Designing a small helical binder for a MarR family regulator

How does a small protein take hold of a surface where hydrophobic side chains lie among acids, amides and exposed backbone? Covering nonpolar atoms is generally favorable, but every polar group stripped of its water needs a new partner. That is the problem posed by our site, a mostly helical patch on a MarR family transcriptional regulator from Aequoribacter fuscus.

Here is the target sequence: MPMPRSTVNFVPSSLGFLLNDISRTFRRHFDVKMAEYGLTQAQWRALLIMATREGCTQRELSDALDVQPISIARLLDRMVKGGWVKREPCPNDRRAHRLYLTSQCDPILEVAKAASQEILGRAYQGISDAELAQLLATLERIKNNLDQTS

And here is the starting design, a minibinder of 92 residues: MVFEELERLLREGRLEEFFRLAEAEAERLIRAAEDMDRLSPGERERLRRELSRLIRLAVRAAYESGGDPRFARRNPRIVRGLLRYYLKMPPD

Co-folded model of the target and the binder:
């Protein structure tokens, strides 16, 4: 007799499924565009996280990138040696360092900003400014509700 | 100065002239960057600033070209070449 298939119908909410799919799709387009400029996925993702989370720790960066800490440590060592990133000790934990981008990153961030604007322009085609503003406000409320329940 | 001319060409919408001059300047900067180990710290800092400035001008020009097929592949090529060396430069 064949093994029975699982009968558990595990389908995530349509919101969660859609948000994840949109995020992956945007990242895929962004990777293609940044590759045209010769940037690797590791380079641009690390830069963007540090640009939006000034003073994040190496652990926070590793968590956000969902990669092994040793892989991030090697990338950061190269970026610090190259003058792209500064490490500053955390006041309350001498083994932790806060990460800051230097102004040497500005041209890279301009390239990433331009790529993002191009992709978002296509994504927002046919969507009014008012509709988009309402969507973003609603998504922010949902995120805040989720943060309060953790 | 080359960067002042590039900025003028961009302001005036003279994109073909802009890209011709930008490509020539990119080639010059890349050749200088190939010898970066021989540069003094001050010379490397000047090169870094020039690379940064040209990259940013090329990005602006890409936006203003609006996907014109005459320029669609020229700008990414310029930016890619410049970024390769910009990312490798040692700190000041």

All the structures and binding effects we discuss are computed, and none is measured.

The binder starts with its third and fourth helices against the site. From helix 3, Ile55 and Arg56 rest on target Pro107, and Val59 on target Val111. Helix 4 runs from target Tyr37 across to target Trp84, and the loop after it reaches target Gly82. Each step edits the best design so far, which we call the baseline, and is compared with it.

1. We begin with L83K. Binder Leu83, in helix 4, only grazes target Tyr37, Leu39, Ile108 and Val111. The edit is predicted to destabilize the complex severely, and we keep the starting design. The variant cannot be placed on the target with confidence, so there are no new contacts to read. The likely trouble is that lysine brings a charge into hydrophobic surroundings.

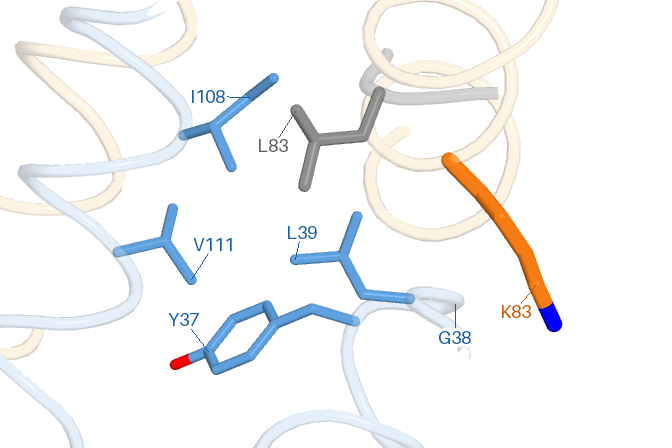
L83K laid onto the baseline pose, with the old side chain in gray, the new one in orange, and target Tyr37, Leu39, Ile108 and Val111 in blue. The close-ups each come from a single predicted structure, whose polar contacts are dashed; some don't hold up in repeat predictions, and the text doesn't count them.

2. One turn back along the helix we have V79F, at a valine that leans on target Tyr37. Predicted affinity is much lower, and valine stays. No reliable arrangement of the complex emerges. Two aromatic rings can pair well, but they need room, and this spot may have space only for a compact side chain.

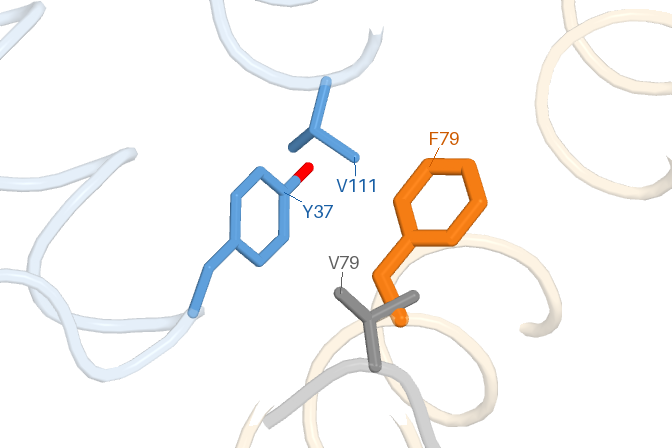
V79F with target Tyr37 and Val111.

3. Now take Y86F+M89L. Binder Tyr86, in helix 4, lies against target Trp84, Gln104 and Pro107 and hydrogen bonds to the Gln104 backbone, while binder Met89, in the following loop, just brushes target Gly82. The pair comes out behind in the prediction and is dropped. Its binding mode is uncertain. We might suspect the missing tyrosine hydroxyl, but this step alone cannot separate the edits.

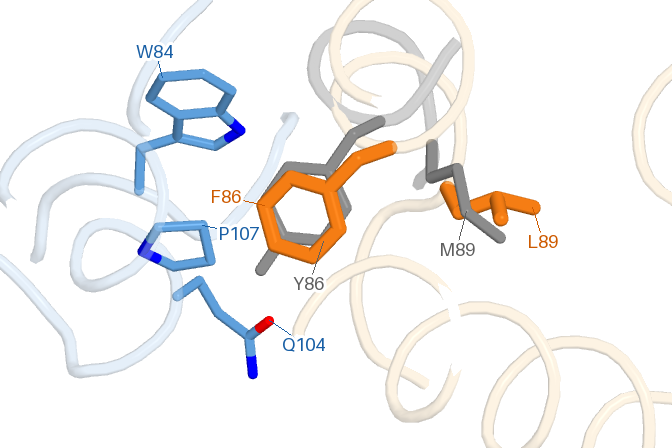
Y86F+M89L with target Trp84, Gln104 and Pro107.

4. Y86F by itself keeps the ring that meets target Trp84 and Pro107 and removes the hydroxyl, the presumed donor to the target's Gln104 backbone. This variant is expected to be a far weaker binder, so tyrosine remains. Without a trustworthy pose, we can only infer that the hydrogen bond matters. The milder loss in step 3 hints that M89L compensates somewhat, though no contact explains how.

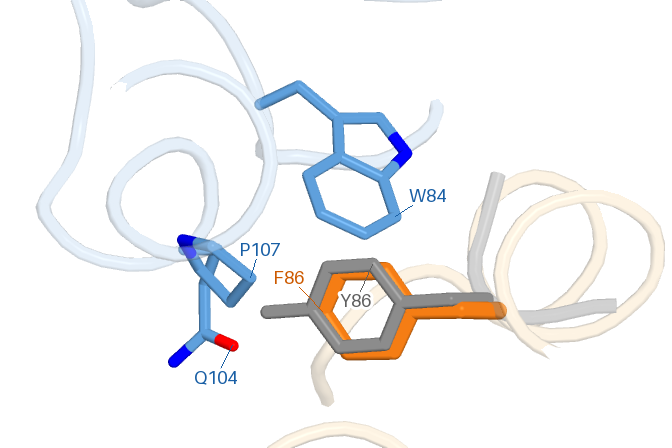
Y86F beside target Trp84, Gln104 and Pro107.

5. Y86V+L87Y changes two neighbors in helix 4: the tyrosine bonded to target Gln104, and a leucine resting on target Trp84 and Ile108. Predicted affinity is lower, and neither edit is kept. The binder's position is left unresolved. A tyrosine one place along apparently cannot stand in for the original, although we cannot tell what each edit contributes.

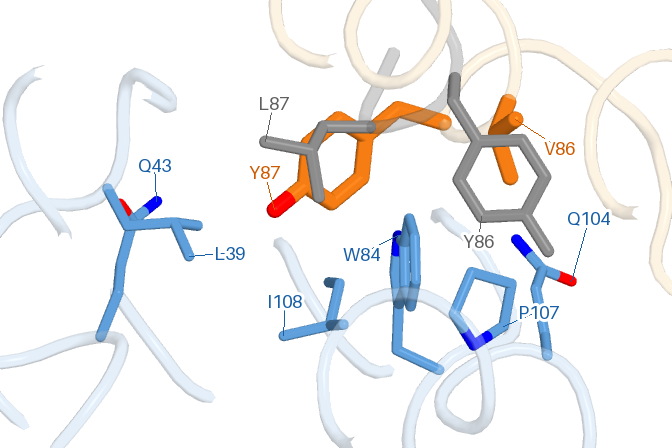
Y86V+L87Y among target Leu39, Gln43, Trp84, Gln104, Pro107 and Ile108.

6. P76E takes us to the early part of helix 4, where proline makes glancing contact with target Glu36 and Tyr37. The edit is predicted to be tolerated, with essentially no change, and the baseline stands. The glutamate forms a salt bridge with target Lys33 but also sits near the negative charge of target Glu36, so attraction and repulsion may cancel. Farther off, binder Pro91 shifts from target Gly82 to Gln104.

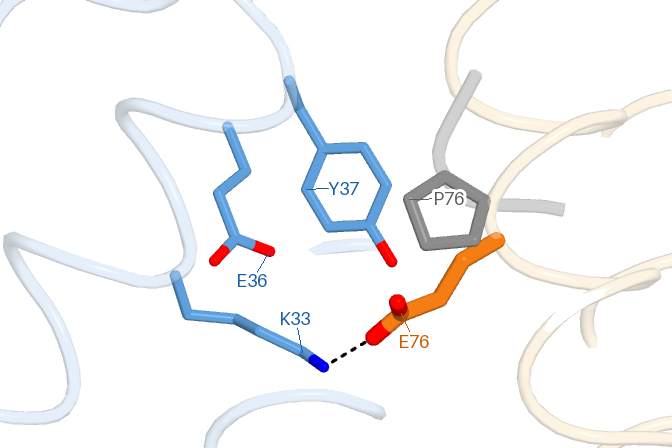
P76E with target Lys33, Glu36 and Tyr37.

7. Consider R80N. Binder Arg80 reaches from helix 4 to hydrogen bond with the backbone of target Ala35, and it lies against target Tyr37. The change is predicted to be damaging, so we retain arginine. The model offers no dependable pose. Asparagine can also donate hydrogen bonds, but it is probably too short to reach that backbone while covering the ring.

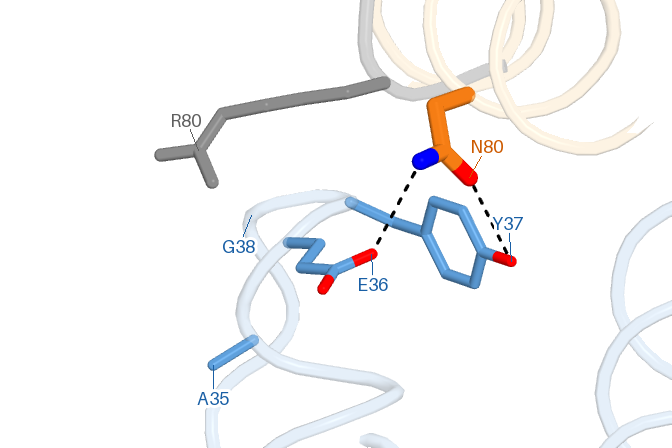
R80N next to target Ala35, Glu36, Tyr37 and Gly38.

8. Y86D+P90D introduces two acids. One replaces the tyrosine lying on target Trp84, Gln104 and Pro107, and the other a loop proline with no lasting target contact. This design comes out far behind in the prediction and is set aside. It finds no convincing placement. Trading a packed ring for a small charged group is a plausible cause, though the loop edit may contribute.

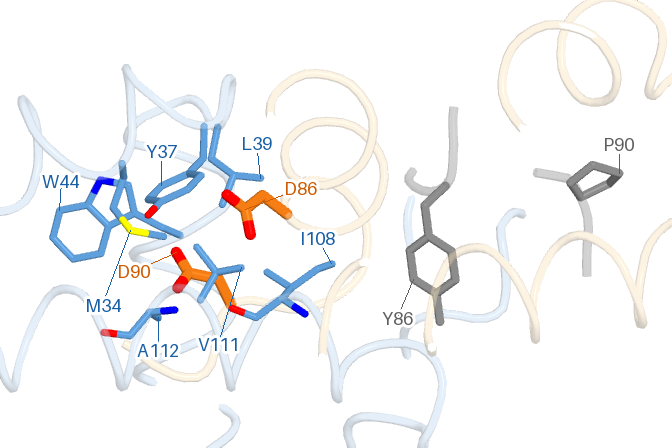
Y86D+P90D laid onto the baseline pose, with target residues including Tyr37, Leu39, Trp44 and Ile108.

9. With Y86E, a longer acid replaces the same tyrosine against target Trp84, Gln104 and Pro107, and the loop is left alone. Predicted affinity is far lower, and the baseline is unchanged. The geometry of the complex is again uncertain. A charged glutamate has no ring and cannot donate a side-chain hydrogen bond to a backbone carbonyl, so it probably does neither of the tyrosine's jobs.

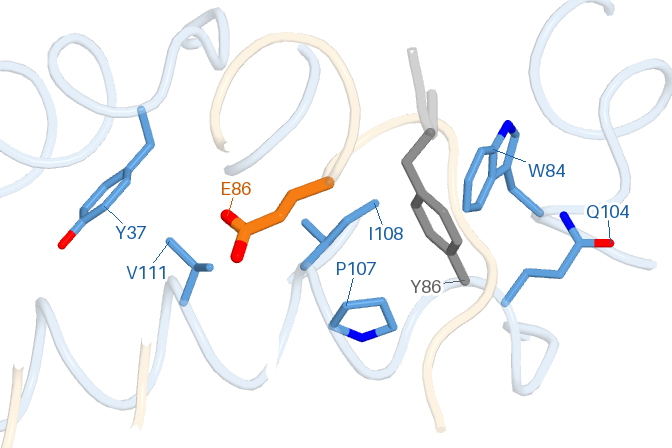
Y86E superimposed on the baseline pose, near target Trp84, Gln104, Pro107 and Ile108.

10. Over on helix 3, S52W replaces a serine that only skims target Pro107. The edit is predicted to be highly damaging, and we keep serine. There is no reliable structure to inspect, but the bulky indole may collide with the target helix and hold the two surfaces apart.

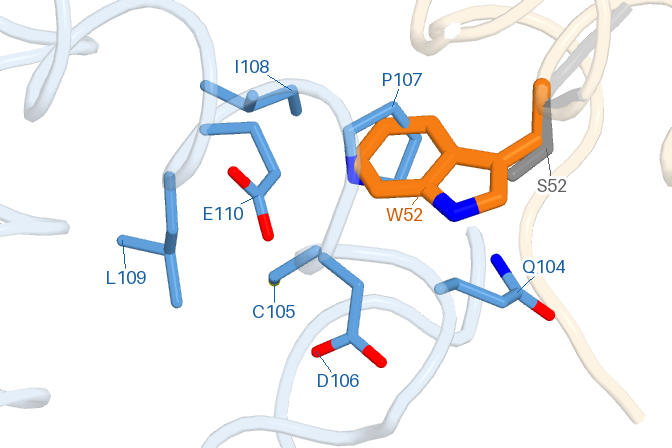
S52W laid onto the baseline pose, alongside the target stretch from Gln104 to Glu110.

11. Y86N puts a neutral amide in place of the ring that contacts target Trp84, Gln104 and Pro107. The result is expected to be a much weaker binder and is discarded. No clear binding mode appears. Phenylalanine offers a ring without a donor, and asparagine a short donor without a ring, so the simplest inference is that this position needs both.

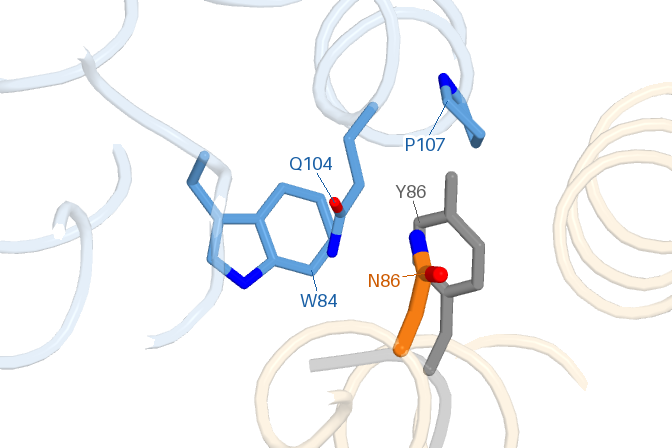
Y86N with target Trp84, Gln104 and Pro107.

12. P76I returns to the proline that lightly touches target Glu36 and Tyr37. This edit is predicted to stabilize the complex, and it enters the baseline. Isoleucine now packs against both residues. The binder's loop adjusts too: Met89 makes a backbone hydrogen bond to target Gln104, Pro90 meets target Gly82, and Pro91 moves from that glycine to target Gln104. The gain plausibly comes from added nonpolar contact without the repulsion that glutamate meets here.

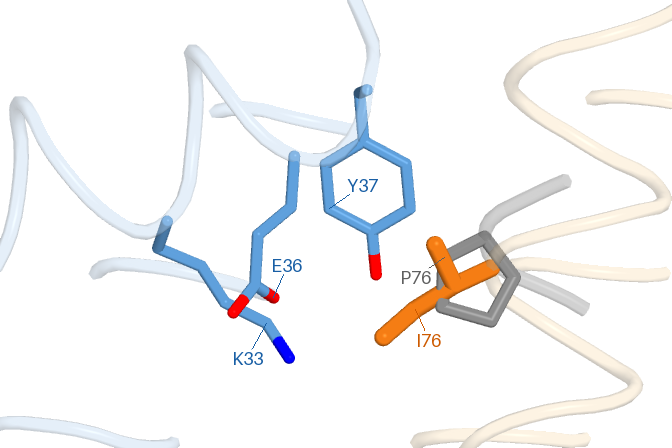
P76I beside target Lys33, Glu36 and Tyr37.

13. On the baseline carrying Ile76, L87M replaces the leucine that sits on target Trp84 and Ile108. Predicted affinity is higher, and we carry methionine forward. It keeps both partners, while on helix 3 binder Ser52 settles against target Pro107 and binder Arg56 against target Asp106. The local contacts do not explain the gain, but a flexible, unbranched chain may let the whole binder seat more closely.

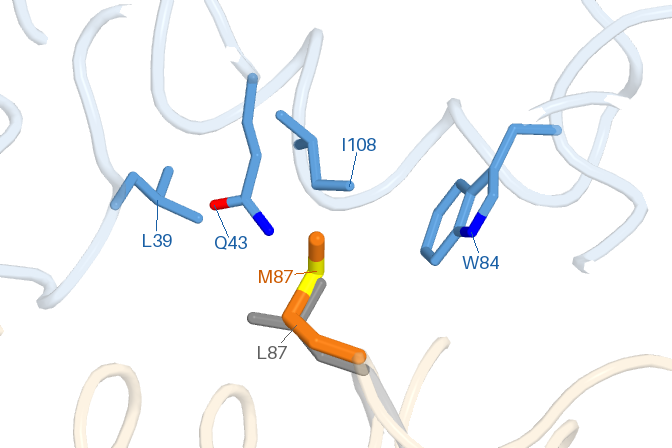
L87M among target Leu39, Gln43, Trp84 and Ile108.

14. I76Y exchanges the isoleucine lying on target Glu36 and Tyr37 for an aromatic residue. It is predicted to destabilize the complex greatly, so isoleucine stays. Of those two partners, the tyrosine keeps only Tyr37. Binder Asn75 loses its hydrogen bond to that same residue, binder Ser52 leaves target Pro107, and binder Leu83 slides from target Leu39 to Tyr37. The larger ring seems to push the interface out of alignment.

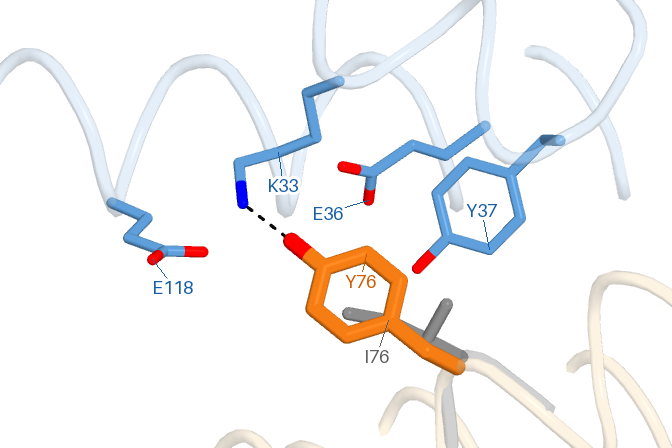
I76Y with target Lys33, Glu36, Tyr37 and Glu118.

15. S52A+L83Q edits both helices. In the present baseline, binder Ser52 contacts target Pro107 and binder Leu83 contacts target Leu39. The pair is predicted to be very damaging, and we adopt neither edit. The variant has no well-defined pose. A polar group at position 83 would fit the explanation we gave for lysine, but the effect of alanine is not isolated.

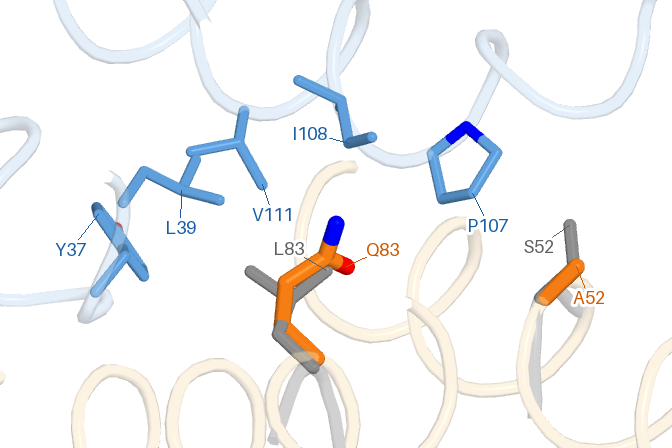
S52A+L83Q laid onto the baseline pose, with target Tyr37, Leu39, Pro107, Ile108 and Val111.

16. R56I+L83F also spans both helices. Binder Arg56 lies along target Asp106, Pro107 and Glu110, and binder Leu83 rests on target Leu39. This pair comes out ahead in the prediction, and both edits join the baseline. Isoleucine keeps the arginine's partners, while phenylalanine reaches target Tyr37, Leu39, Pro107, Ile108 and Val111. Binder Val59 and Arg60 now meet target Glu110, with Arg60 forming a salt bridge. The binder's loop gives up the Met89 hydrogen bond to target Gln104, along with the contacts of Pro90 with target Gly82 and Pro91 with target Gly83. The ring probably fills a hydrophobic hollow better than leucine does, but the credit belongs to the pair.

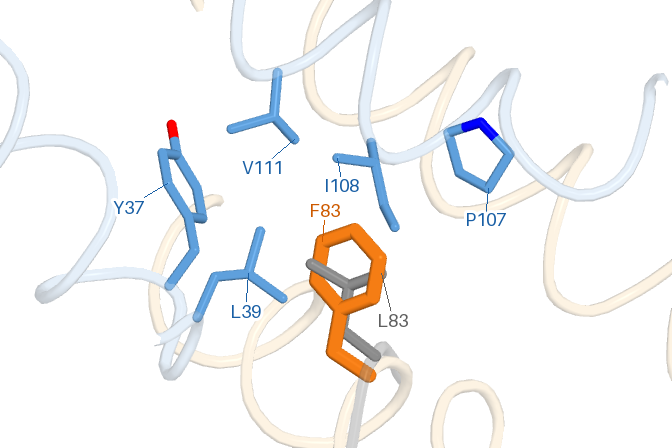
L83F among target Tyr37, Leu39, Pro107, Ile108 and Val111.

17. P91K changes the loop proline that touches target Gly82. Predicted affinity is about the same, and the baseline keeps proline. Lysine makes the same contact, which suggests that this peripheral position depends little on which of the two side chains it carries.

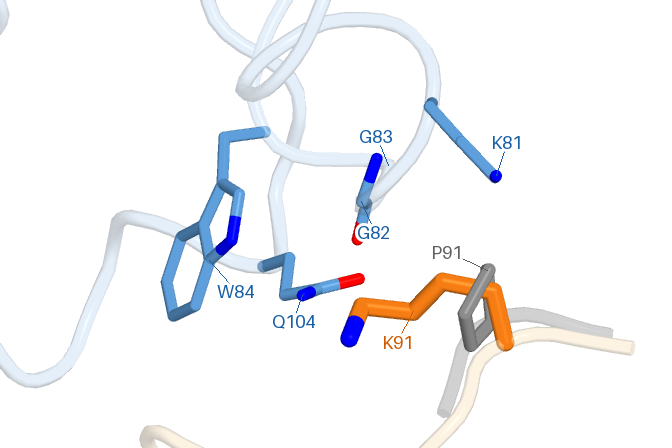
P91K near target Lys81, Gly82, Gly83, Trp84 and Gln104.

The best design overall is therefore the one from step 16, carrying R56I+P76I+L83F+L87M. It is expected to be a far stronger binder than the starting design, and its interface is predicted with confidence.

Here is its sequence: MVFEELERLLREGRLEEFFRLAEAEAERLIRAAEDMDRLSPGERERLRRELSRLIILAVRAAYESGGDPRFARRNIRIVRGLFRYYMKMPPD

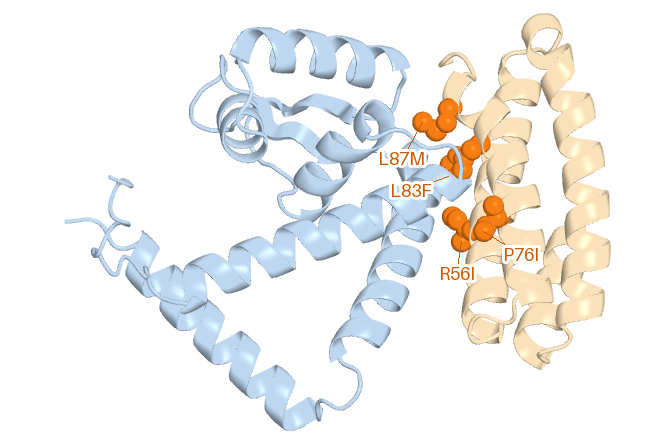
The whole final complex, with the target in pale blue, the binder in pale orange, and the side chains changed by R56I+P76I+L83F+L87M as orange spheres.

So what does this target want? The predictions favor a hydrophobic center on binder helix 4, with Phe83 spanning the patch between target Tyr37 and Ile108, and a flexible Met87 against target Leu39, Gln43, Trp84 and Ile108. On either side they favor residues that both pack and hydrogen bond to the target backbone: Tyr86 at target Gln104, and the long Arg80 at target Ala35 and Glu36. Around target Tyr37 they prefer the binder's compact, branched Ile76 and Val79, with Asn75 supplying a hydrogen bond. Helix 3 completes the modelled interface, as Ser52, Ile55, Ile56 and Val59 cover the target helix around Pro107 and Val111, and Arg60 pairs with target Glu110. Remember that Ile56 and Phe83 are supported only as a pair.

The predictions argue against any of the tested replacements for binder Tyr86, against shortening Arg80, against charge and probably polarity at position 83, and against large aromatic rings at positions 52, 76 and 79. Adding a charge at binder position 76 or 91 brings no predicted gain. What they favor is nonpolar side chains sized to the available space, with the hydrogen bonds from Arg80 and Tyr86 left intact.